Substitutions in a nanobody against the Leptospira protein LEP1GSC192_1680

A phenylalanine ends the target chain, and its backbone and aromatic ring both lay against the starting nanobody's CDR2. The target was the UPF0102 protein LEP1GSC192_1680 from Leptospira, possibly a single domain of it. All structures here were modelled, and each reported effect on binding came from computation, not experiment.

Target sequence: MGPVSKYKVRKGKEGENLAVELLLKQGHRILERNFRIKKGEIDIISEKENVLYFTEVKYWAKISPIHPLEIFHPAKMKKMKTAAEYYLSKNVSFRDHFVSFSLALITEKRELKYYLNLF

Starting nanobody: QVQLQESGGGLVQAGGSLRLSCAASGSSISRYGMGWYRQAPGKQRELVAHSGSRGFANYADSVKGRFTISRDNAKNTVYLQMNSLKPEDTAVYYCNAKDFEESPDTPSYWGQGTQVTVSS

Modelled complex:
């Protein structure tokens, strides 16, 4: 376990905590963190009103994103969709919710930008 | 920045079908989440169908299985195919475009609305 690995894990956890704090301030209820299955993962699953949010957290040091859709490669989208479908199959009470695939982007200044409906 | 114009509304008998169109200009619909809302007299405007930027569709329970939202990026147009219409579907239908970023200042754009009337 090298210094770079611990540094990356620490930054990832810090970014996730910031995202959770902001989602809570916005009225979300946090259902899961670091939801993982063999073929996919979702960093945060939350609910607000009749919408279920599947959120990817990205910690970005220097580069201002030009377009949030450019952050999601087709493979990442597929992994998120797969994990979300599994979650819904195990939590049938949410099958009538609207669904948003979302991005929480943490800038180097610890600002959070939250993007909805990316798929 | 984006202007939206709905069309395709009208009078139809129960069990019938209509296809609503929302033509966008000024910006590409690929930059927005697109939705169809409806408002019946004396009621609050409600979300009926929503399409994410790459076509992931969501529906209100009351229309699931009967309505289909779709995008045609080449025509810069969003559609709502409405099948098996019921009198309860009578409302003014509005197209909405909203930027992906969630904030109090995130702009939301609305069309003028198109009347759908379903007779029994």
């Amino acid at each position: 376990m090298g210094p770079v690995s611990k540094y990356k894990v620490r930054k990832g956890k810090e970014g996730e905590n910031l995202a959770v704090e902001l989602l809570l301030k916005q009225g979300h209820r946090i259902l899961e963190r670091n939801f993982r299955i063999k073929k996919g993962e979702i960093d945060i699953i939350s609910e607000k009103e009749n919408v279920l949010y599947f959120t990817e957290v990205k910690y970005w040091a220097k580069i201002s994103p030009i377009h949030p859709l450019e952050i999601f490669h087709p493979a990442k989208m597929k992994k998120m969709k797969t994990a979300a479908e599994y979650y819904l199959s195990k939590n049938v009470s949410f099958r009538d919710h609207f669904v948003s695939f979302s991005l929480a982007l943490i800038t180097e200044k610890r600002e959070l930008k939250y993007y909805l409906n990316l798929f | 920045q984006v202007q939206l114009q709905e069309s395709g509304g009208g009078l139809v008998q129960a069990g019938g079908s209509l296809r609503l169109s929302c033509a966008a200009s000024g910006s590409s619909i690929s930059r927005y989440g697109m939705g169809w809302y409806r408002q019946a007299p004396g009621k609050q405007r409600e979300l009926v169908a929503h399409s994410g930027s790459r076509g992931f569709a969501n529906y209100a329970d009351s229309v699931k299985g009967r309505f289909t939202i779709s995008r045609d990026n080449a025509k810069n147009t969003v559609y709502l195919q409405m099948n098996s219409l019921k009198p309860e579907d009578t409302a003014v239908y509005y197209c909405n475009a909203k930027d992906f970023e969630e904030s109090p200042d995130t702009p939301s754009y609305w069309g003028q609305g198109t009347q759908v009337t379903v007779s029994s």

Numbering runs sequentially along each chain, not by an antibody scheme. Each variant was built on, and compared with, the best design so far, the incumbent. Substitutions always refer to the binder, and the residues they touched belong to the target.

Variant 1. p.Gly55Phe/p.Asn58Gln changed CDR2, where Gly55 made a backbone hydrogen bond with target Phe119, and Asn58 lay against Phe98 and Val99, bonding to the latter's backbone. The variant was predicted to bind far worse. It had no reliable pose. A ring in place of glycine may have crowded the loop, but the substitutions were not separated.

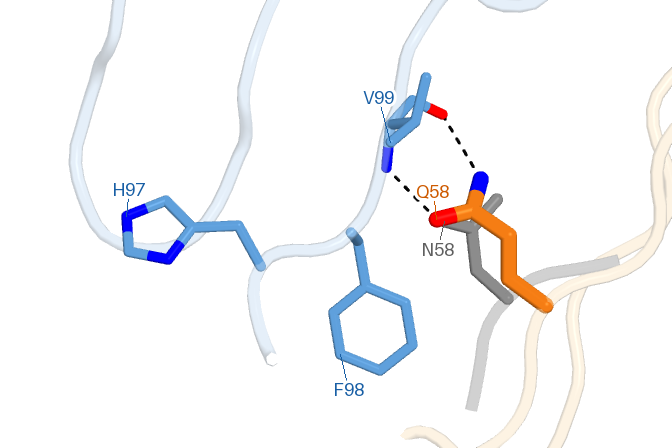
The p.Asn58Gln site beside target His97, Phe98 and Val99, with the old side chain gray, the new one orange and the target blue. Only one of the repeated predictions is pictured each time, with dashes for its possible hydrogen bonds; the text follows the consensus of the predictions, so the two can differ.

Variant 2. p.Arg54Asn/p.Tyr59Phe replaced an arginine that touched target Leu69, Met77 and Phe119 and bonded to the Leu69 and Phe119 backbones, plus a tyrosine that grazed Phe98. A loss in affinity relative to the incumbent was expected. The complex could not be modelled with confidence; asparagine plausibly lacked arginine's reach.

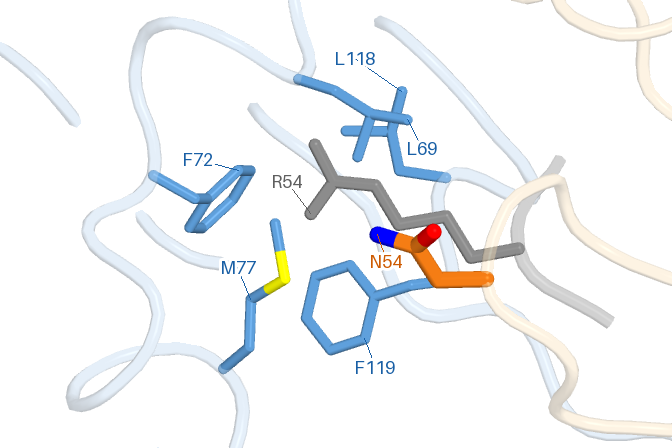
p.Arg54Asn with target Leu69, Phe72, Met77 and Phe119.

Variant 3. p.Gly52Gln/p.Gly55Asp/p.Phe56Trp altered Gly52, which brushed target Asn117 and Phe119; Gly55, bonded to Phe119; and Phe56, which rested on Val99, Phe101 and Phe119. The prediction was a large impairment. No dependable pose emerged. Each substitution added bulk near the target's terminus, and any could have been responsible.

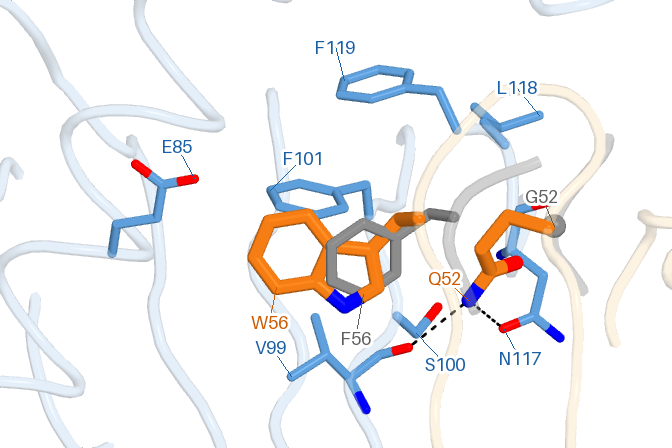
p.Phe56Trp and p.Gly52Gln with target Val99, Phe101, Asn117 and Phe119.

Variant 4. p.Gly55His changed only the glycine whose backbone bonded to target Phe119. This variant was computed to bind far worse. Its placement was uncertain, but the loss belonged to one position. Glycine adopts backbone angles that strain other residues, and this loop probably needed that freedom or the empty space.

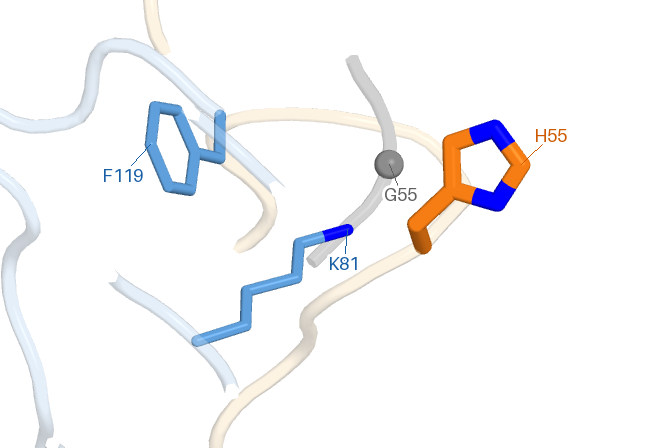
p.Gly55His laid onto the earlier design's pose, near target Lys81 and Phe119.

Variant 5. p.Glu101Lys reversed the charge of a CDR3 residue lying against target Tyr115. The binder was expected to show about the same affinity as the incumbent, which stayed. Lysine kept the contact, suggesting that the aliphatic stem common to both side chains mattered more than charge. Elsewhere, Phe56 reached target Lys81, and Arg54 traded its Phe119 backbone bond for one to Phe72.

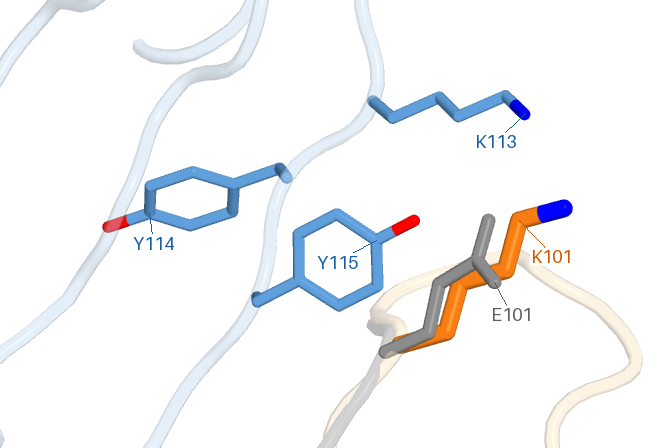
p.Glu101Lys with target Lys113, Tyr114 and Tyr115.

Variant 6. p.Gly33Ser added a side chain to a CDR1 position with no consistent target contact. The computed result was an improvement, and the variant became the incumbent. Ser33 settled against target Asn117, while Arg54 gained a hydrogen bond to the Phe72 backbone. The serine may have filled a small gap, though the gain could have been indirect.

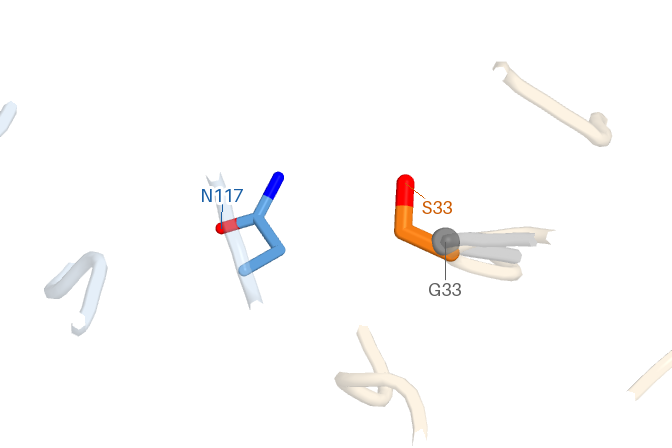
p.Gly33Ser beside target Asn117.

Variant 7. p.Ser53Leu/p.Asn58Val/p.Tyr59Trp made CDR2 more hydrophobic. Ser53 had touched target Leu69 and bonded to the backbone from Asn117 to Phe119, Asn58 had bonded to Val99, and Tyr59 had skimmed Phe98. Binding was predicted to be far weaker. There was no trustworthy pose to inspect, although valine could not have supplied asparagine's side-chain hydrogen bonding.

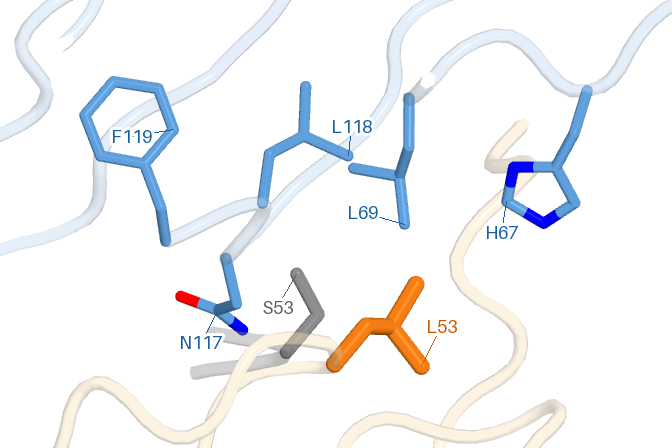
p.Ser53Leu with target Leu69, Asn117, Leu118 and Phe119.

Variant 8. p.Ser53Tyr/p.Phe100Trp enlarged two residues that both touched target Leu69. Phe100, in CDR3, also met Tyr115, Asn117 and Leu118 and paired with the Leu116 backbone. The modelled affinity fell below the incumbent's. Tyr53 lost the serine's hydrogen bond to Leu118, and Trp100 spread onto His67 and Pro68. Broader contact did not pay, perhaps because two large rings crowded the same patch.

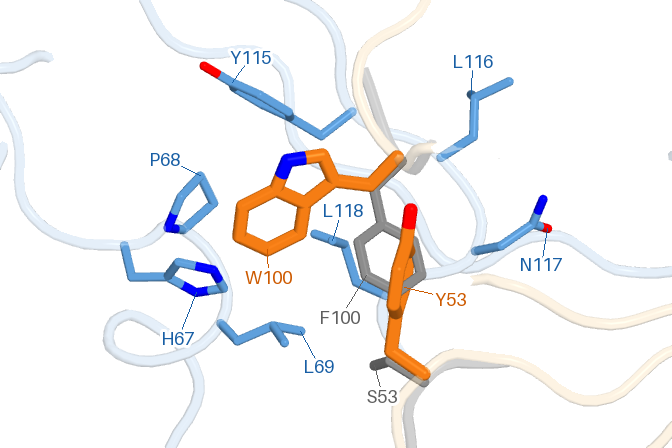
p.Phe100Trp and p.Ser53Tyr with target His67, Pro68, Leu69, Tyr115 and Leu118.

Variant 9. p.Ser53Val/p.Phe100Val put valine at the same two positions flanking target Leu69. A predicted improvement followed, making this the incumbent. Val53 kept Leu69 and the backbone bond to Asn117; Val100 kept Leu118 and the backbone bond to Leu116. The other contacts disappeared. Compact, beta-branched side chains favor extended backbones and may have seated the loops better, but neither substitution was tested alone.

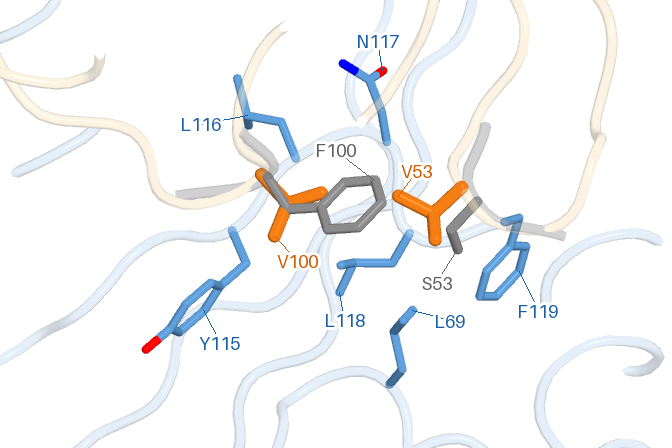
p.Phe100Val and p.Ser53Val with target Leu69, Leu116, Asn117 and Leu118.

Variant 10. p.Ser33Gly removed the side chain resting on target Asn117. The variant was predicted to bind about equally, so serine stayed. The contact vanished at no evident cost, which the contacts did not explain. Serine's earlier benefit may have depended on the neighbors since replaced by valine.

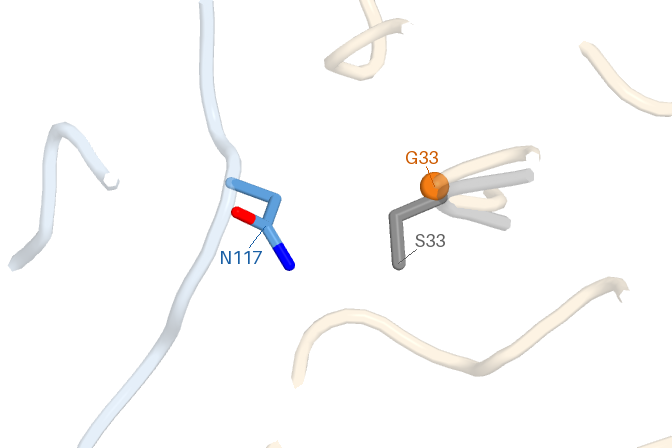
p.Ser33Gly beside target Asn117.

Variant 11. p.Ser33Ala/p.Asn58Gln/p.Tyr59Asn changed the residues meeting target Asn117, the Phe98–Val99 stretch and the edge of Phe98, respectively. The binder was expected to gain affinity and became the incumbent. All three new residues preserved those contacts, including the bond to the Val99 backbone, while binder His50 and Ala60 now met Phe98. A closer fit around that ring was a plausible cause, with no single substitution identifiable. Gln58 was evidently tolerated, pointing to Phe55 as the problem in variant 1.

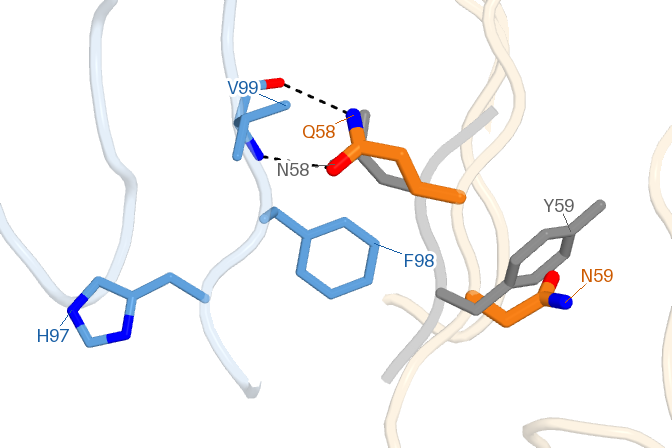
p.Asn58Gln and p.Tyr59Asn with target His97, Phe98 and Val99.

Variant 12. p.Gly52Ala/p.Val100Phe enlarged the glycine grazing target Asn117 and Phe119 and the valine touching Leu118. The calculation indicated a large impairment. Ala52 pressed on Phe119, and Phe100 reached His67, Pro68 and Tyr115. Arg54 lost Phe72 and Met77, and its backbone bond moved from Phe119 to Leu118. Either addition might have pushed CDR2 out of register.

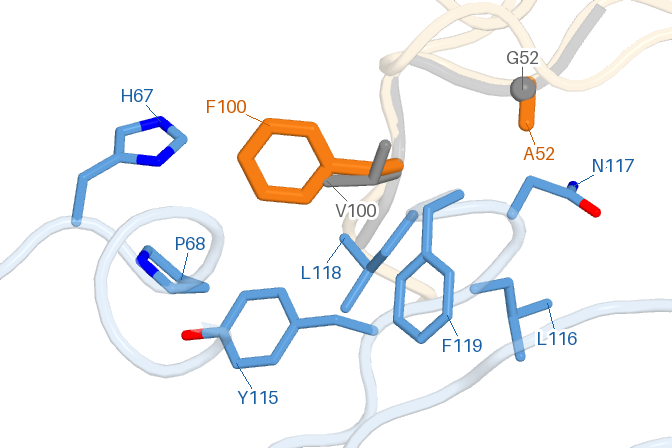
p.Val100Phe and p.Gly52Ala with target His67, Pro68, Tyr115, Leu118 and Phe119.

Variant 13. p.Gly52Pro changed only that glycine beside target Asn117 and Phe119. The variant was modelled as binding worse. Pro52 leaned on Phe119, and binder Arg31 and Val53 reached His67, but Arg54 lost Met77 and its bonds to Leu69 and Phe72. The resemblance to variant 12 suggested that a side chain at position 52 displaced the arginine.

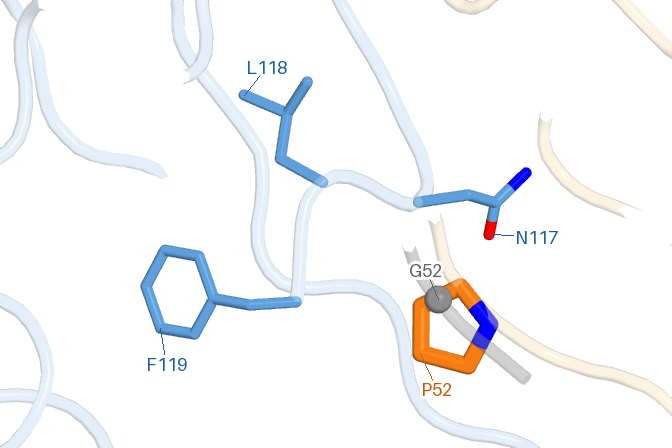
p.Gly52Pro with target Asn117, Leu118 and Phe119.

Variant 14. p.Phe56Lys/p.Glu102Leu replaced the ring lying among target Lys81, Val99, Phe101 and Phe119, and a glutamate that touched Tyr114 and Leu116. A large loss in affinity was predicted. Leu102 kept those contacts and the Tyr114 backbone bond and added Gln26, whereas Lys56 held no stable contact and Arg54 slipped again. Putting a positive charge into a hydrophobic patch beside target Lys81 was the likelier cause.

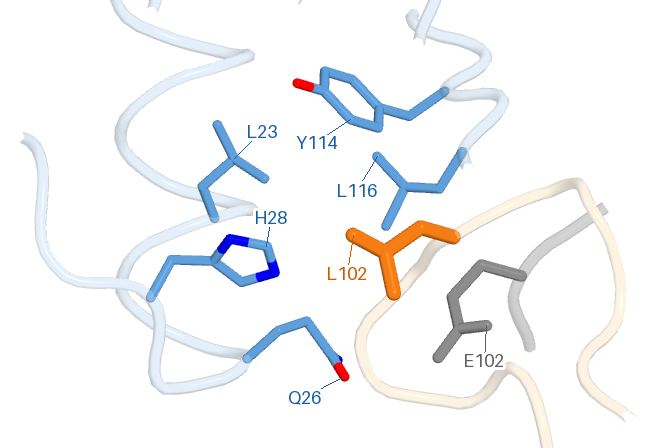
p.Glu102Leu with target Gln26, Tyr114 and Leu116.

Variant 15. p.Arg54Ser/p.Phe56Tyr/p.Val100Leu changed the arginine reaching target Leu69, Phe72 and Met77, the ring beside Phe119, and the valine on Leu118. The computed impairment was large. Leu100 retained valine's contacts, but Ser54 reached only Leu118 and Phe119, Tyr56 lost Lys81, and positions 54 to 56 all lost their backbone bonds to Phe119. The damage therefore probably arose in CDR2.

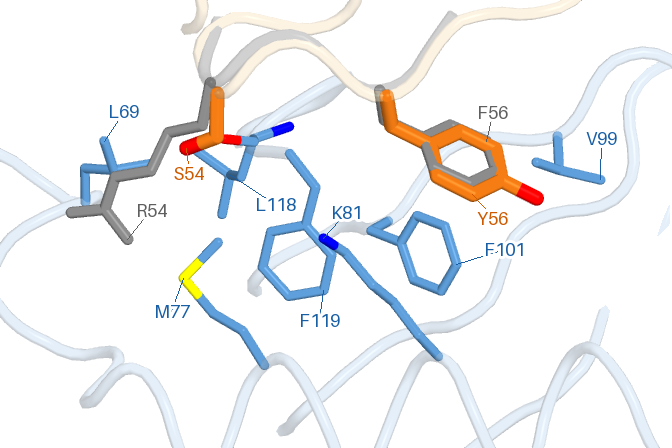
p.Arg54Ser and p.Phe56Tyr with target Leu69, Met77, Lys81, Val99, Phe101 and Phe119.

Variant 16. p.Arg54Leu/p.Glu102Tyr replaced the arginine bonded to the backbones of target Leu69 and Phe72, and the glutamate alongside Tyr114 and Leu116. The variant was expected to bind worse. Leu54 preserved the packing on Leu69, Met77 and Phe119 but could not make arginine's side-chain bonds, and Phe56 lost Lys81. Tyr102 added a hydrogen bond to Gln26. The arginine's polar tip thus seemed to matter, though the tyrosine could have contributed to the loss.

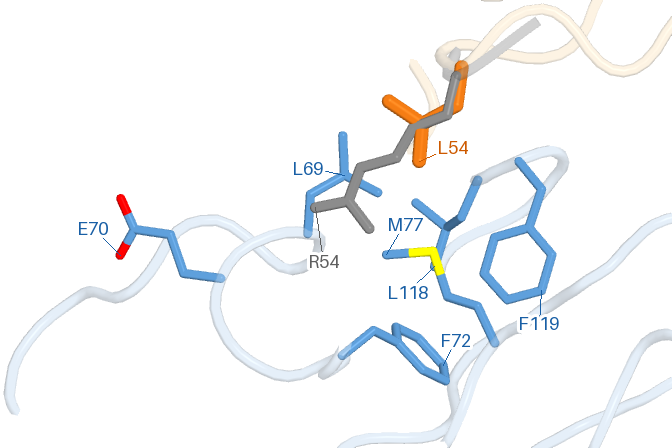
p.Arg54Leu with target Leu69, Phe72, Met77 and Phe119.

Variant 17. p.Arg31Lys exchanged basic residues at a CDR1 position without lasting target contact. Predicted affinity was about level with the incumbent, which was retained. Lysine also stayed clear of the target, as might be expected of a conservative change outside the interface.

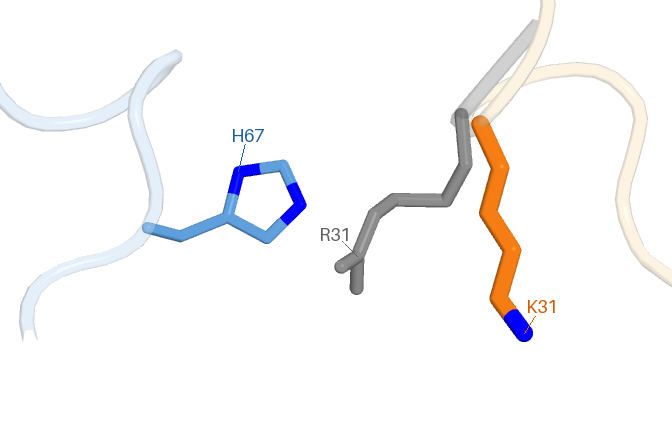
p.Arg31Lys near target His67.

Variant 18. p.Gly55Gln replaced the glycine bonded to the backbone of target Phe119. The prediction was a severe impairment. Gln55 only grazed Phe119, and Arg54 and Phe56 lost their backbone bonds to it too, with Arg54 shifting to Leu118. One side chain had apparently distorted the whole turn, consistent with every other replacement of Gly55.

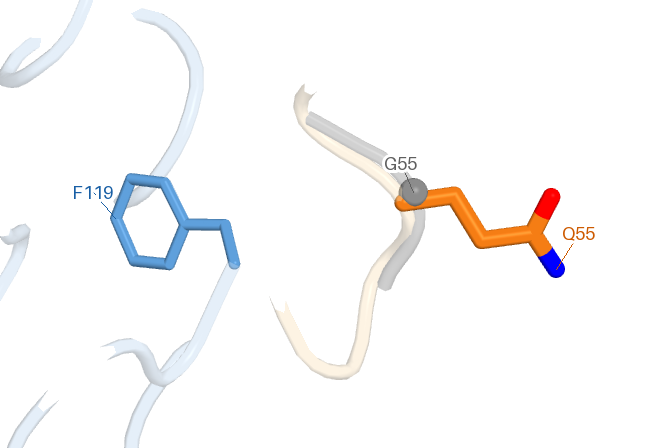
p.Gly55Gln beside target Phe119.

Variant 19. p.Ser30Ile/p.Gly52Val/p.Asn59Lys changed residues in only glancing contact: Ser30 with target Leu69, Gly52 with Asn117 and Phe119, and Asn59 with Phe98. The variant was computed to bind far worse. No convincing pose was found. Val52 was the main suspect given earlier results there, but it was not isolated.

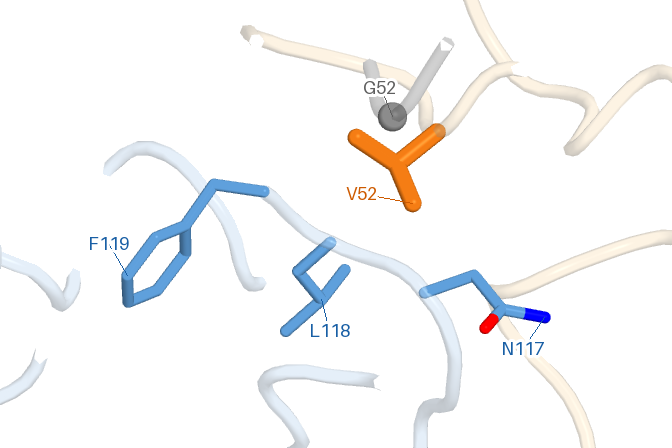
p.Gly52Val with target Asn117, Leu118 and Phe119.

The best design was variant 11, carrying p.Gly33Ala/p.Ser53Val/p.Asn58Gln/p.Tyr59Asn/p.Phe100Val relative to the start. It was predicted to bind far better than the starting nanobody, with a confidently modelled interface.

Final sequence: QVQLQESGGGLVQAGGSLRLSCAASGSSISRYAMGWYRQAPGKQRELVAHSGVRGFAQNADSVKGRFTISRDNAKNTVYLQMNSLKPEDTAVYYCNAKDVEESPDTPSYWGQGTQVTVSS

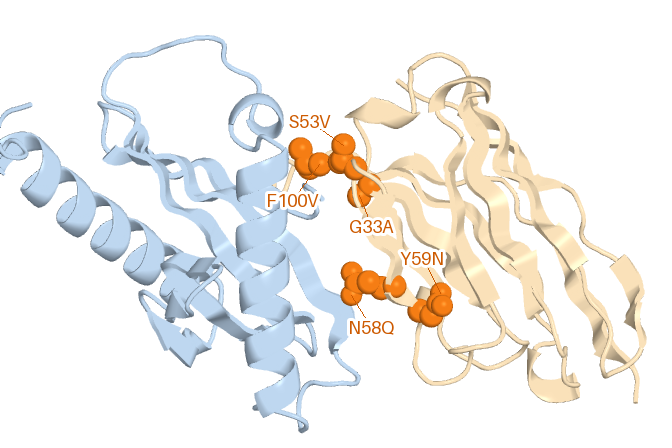
The final complex, with the target pale blue, the binder pale orange and side chains differing from the start as orange spheres.

The predictions favored a binder that followed the target's backbone from Tyr114 to Phe119, pairing with it through positions 102, 100 and 53 and closing around the terminus with Arg54, Gly55 and Phe56. Arginine at 54 offered both a long stem for target Leu69 and Met77 and a polar tip for the Leu69 and Phe72 backbones. Phenylalanine at 56 suited the hydrophobic patch of target Val99, Phe101 and Phe119. Both were only ever replaced alongside other substitutions, so the evidence was firmer for glycine at 52 and 55, where single changes lowered predicted affinity.

Elsewhere, the models favored valines at 53 and 100, a small residue at 33, and an amide at 58 to reach the target's Val99 backbone, with binder Leu47, His50 and Ala60 around Phe98. Position 31 accepted lysine, as did 101, although Glu101 formed a salt bridge with target Lys113 in the final model. The like-charge pairing of binder Asp61 with target Asp96 went untested. The changes to avoid, by these predictions, were any side chain at 52 or 55, a shorter residue at 54, a positive charge at 56, and large rings at 53 and 100 together.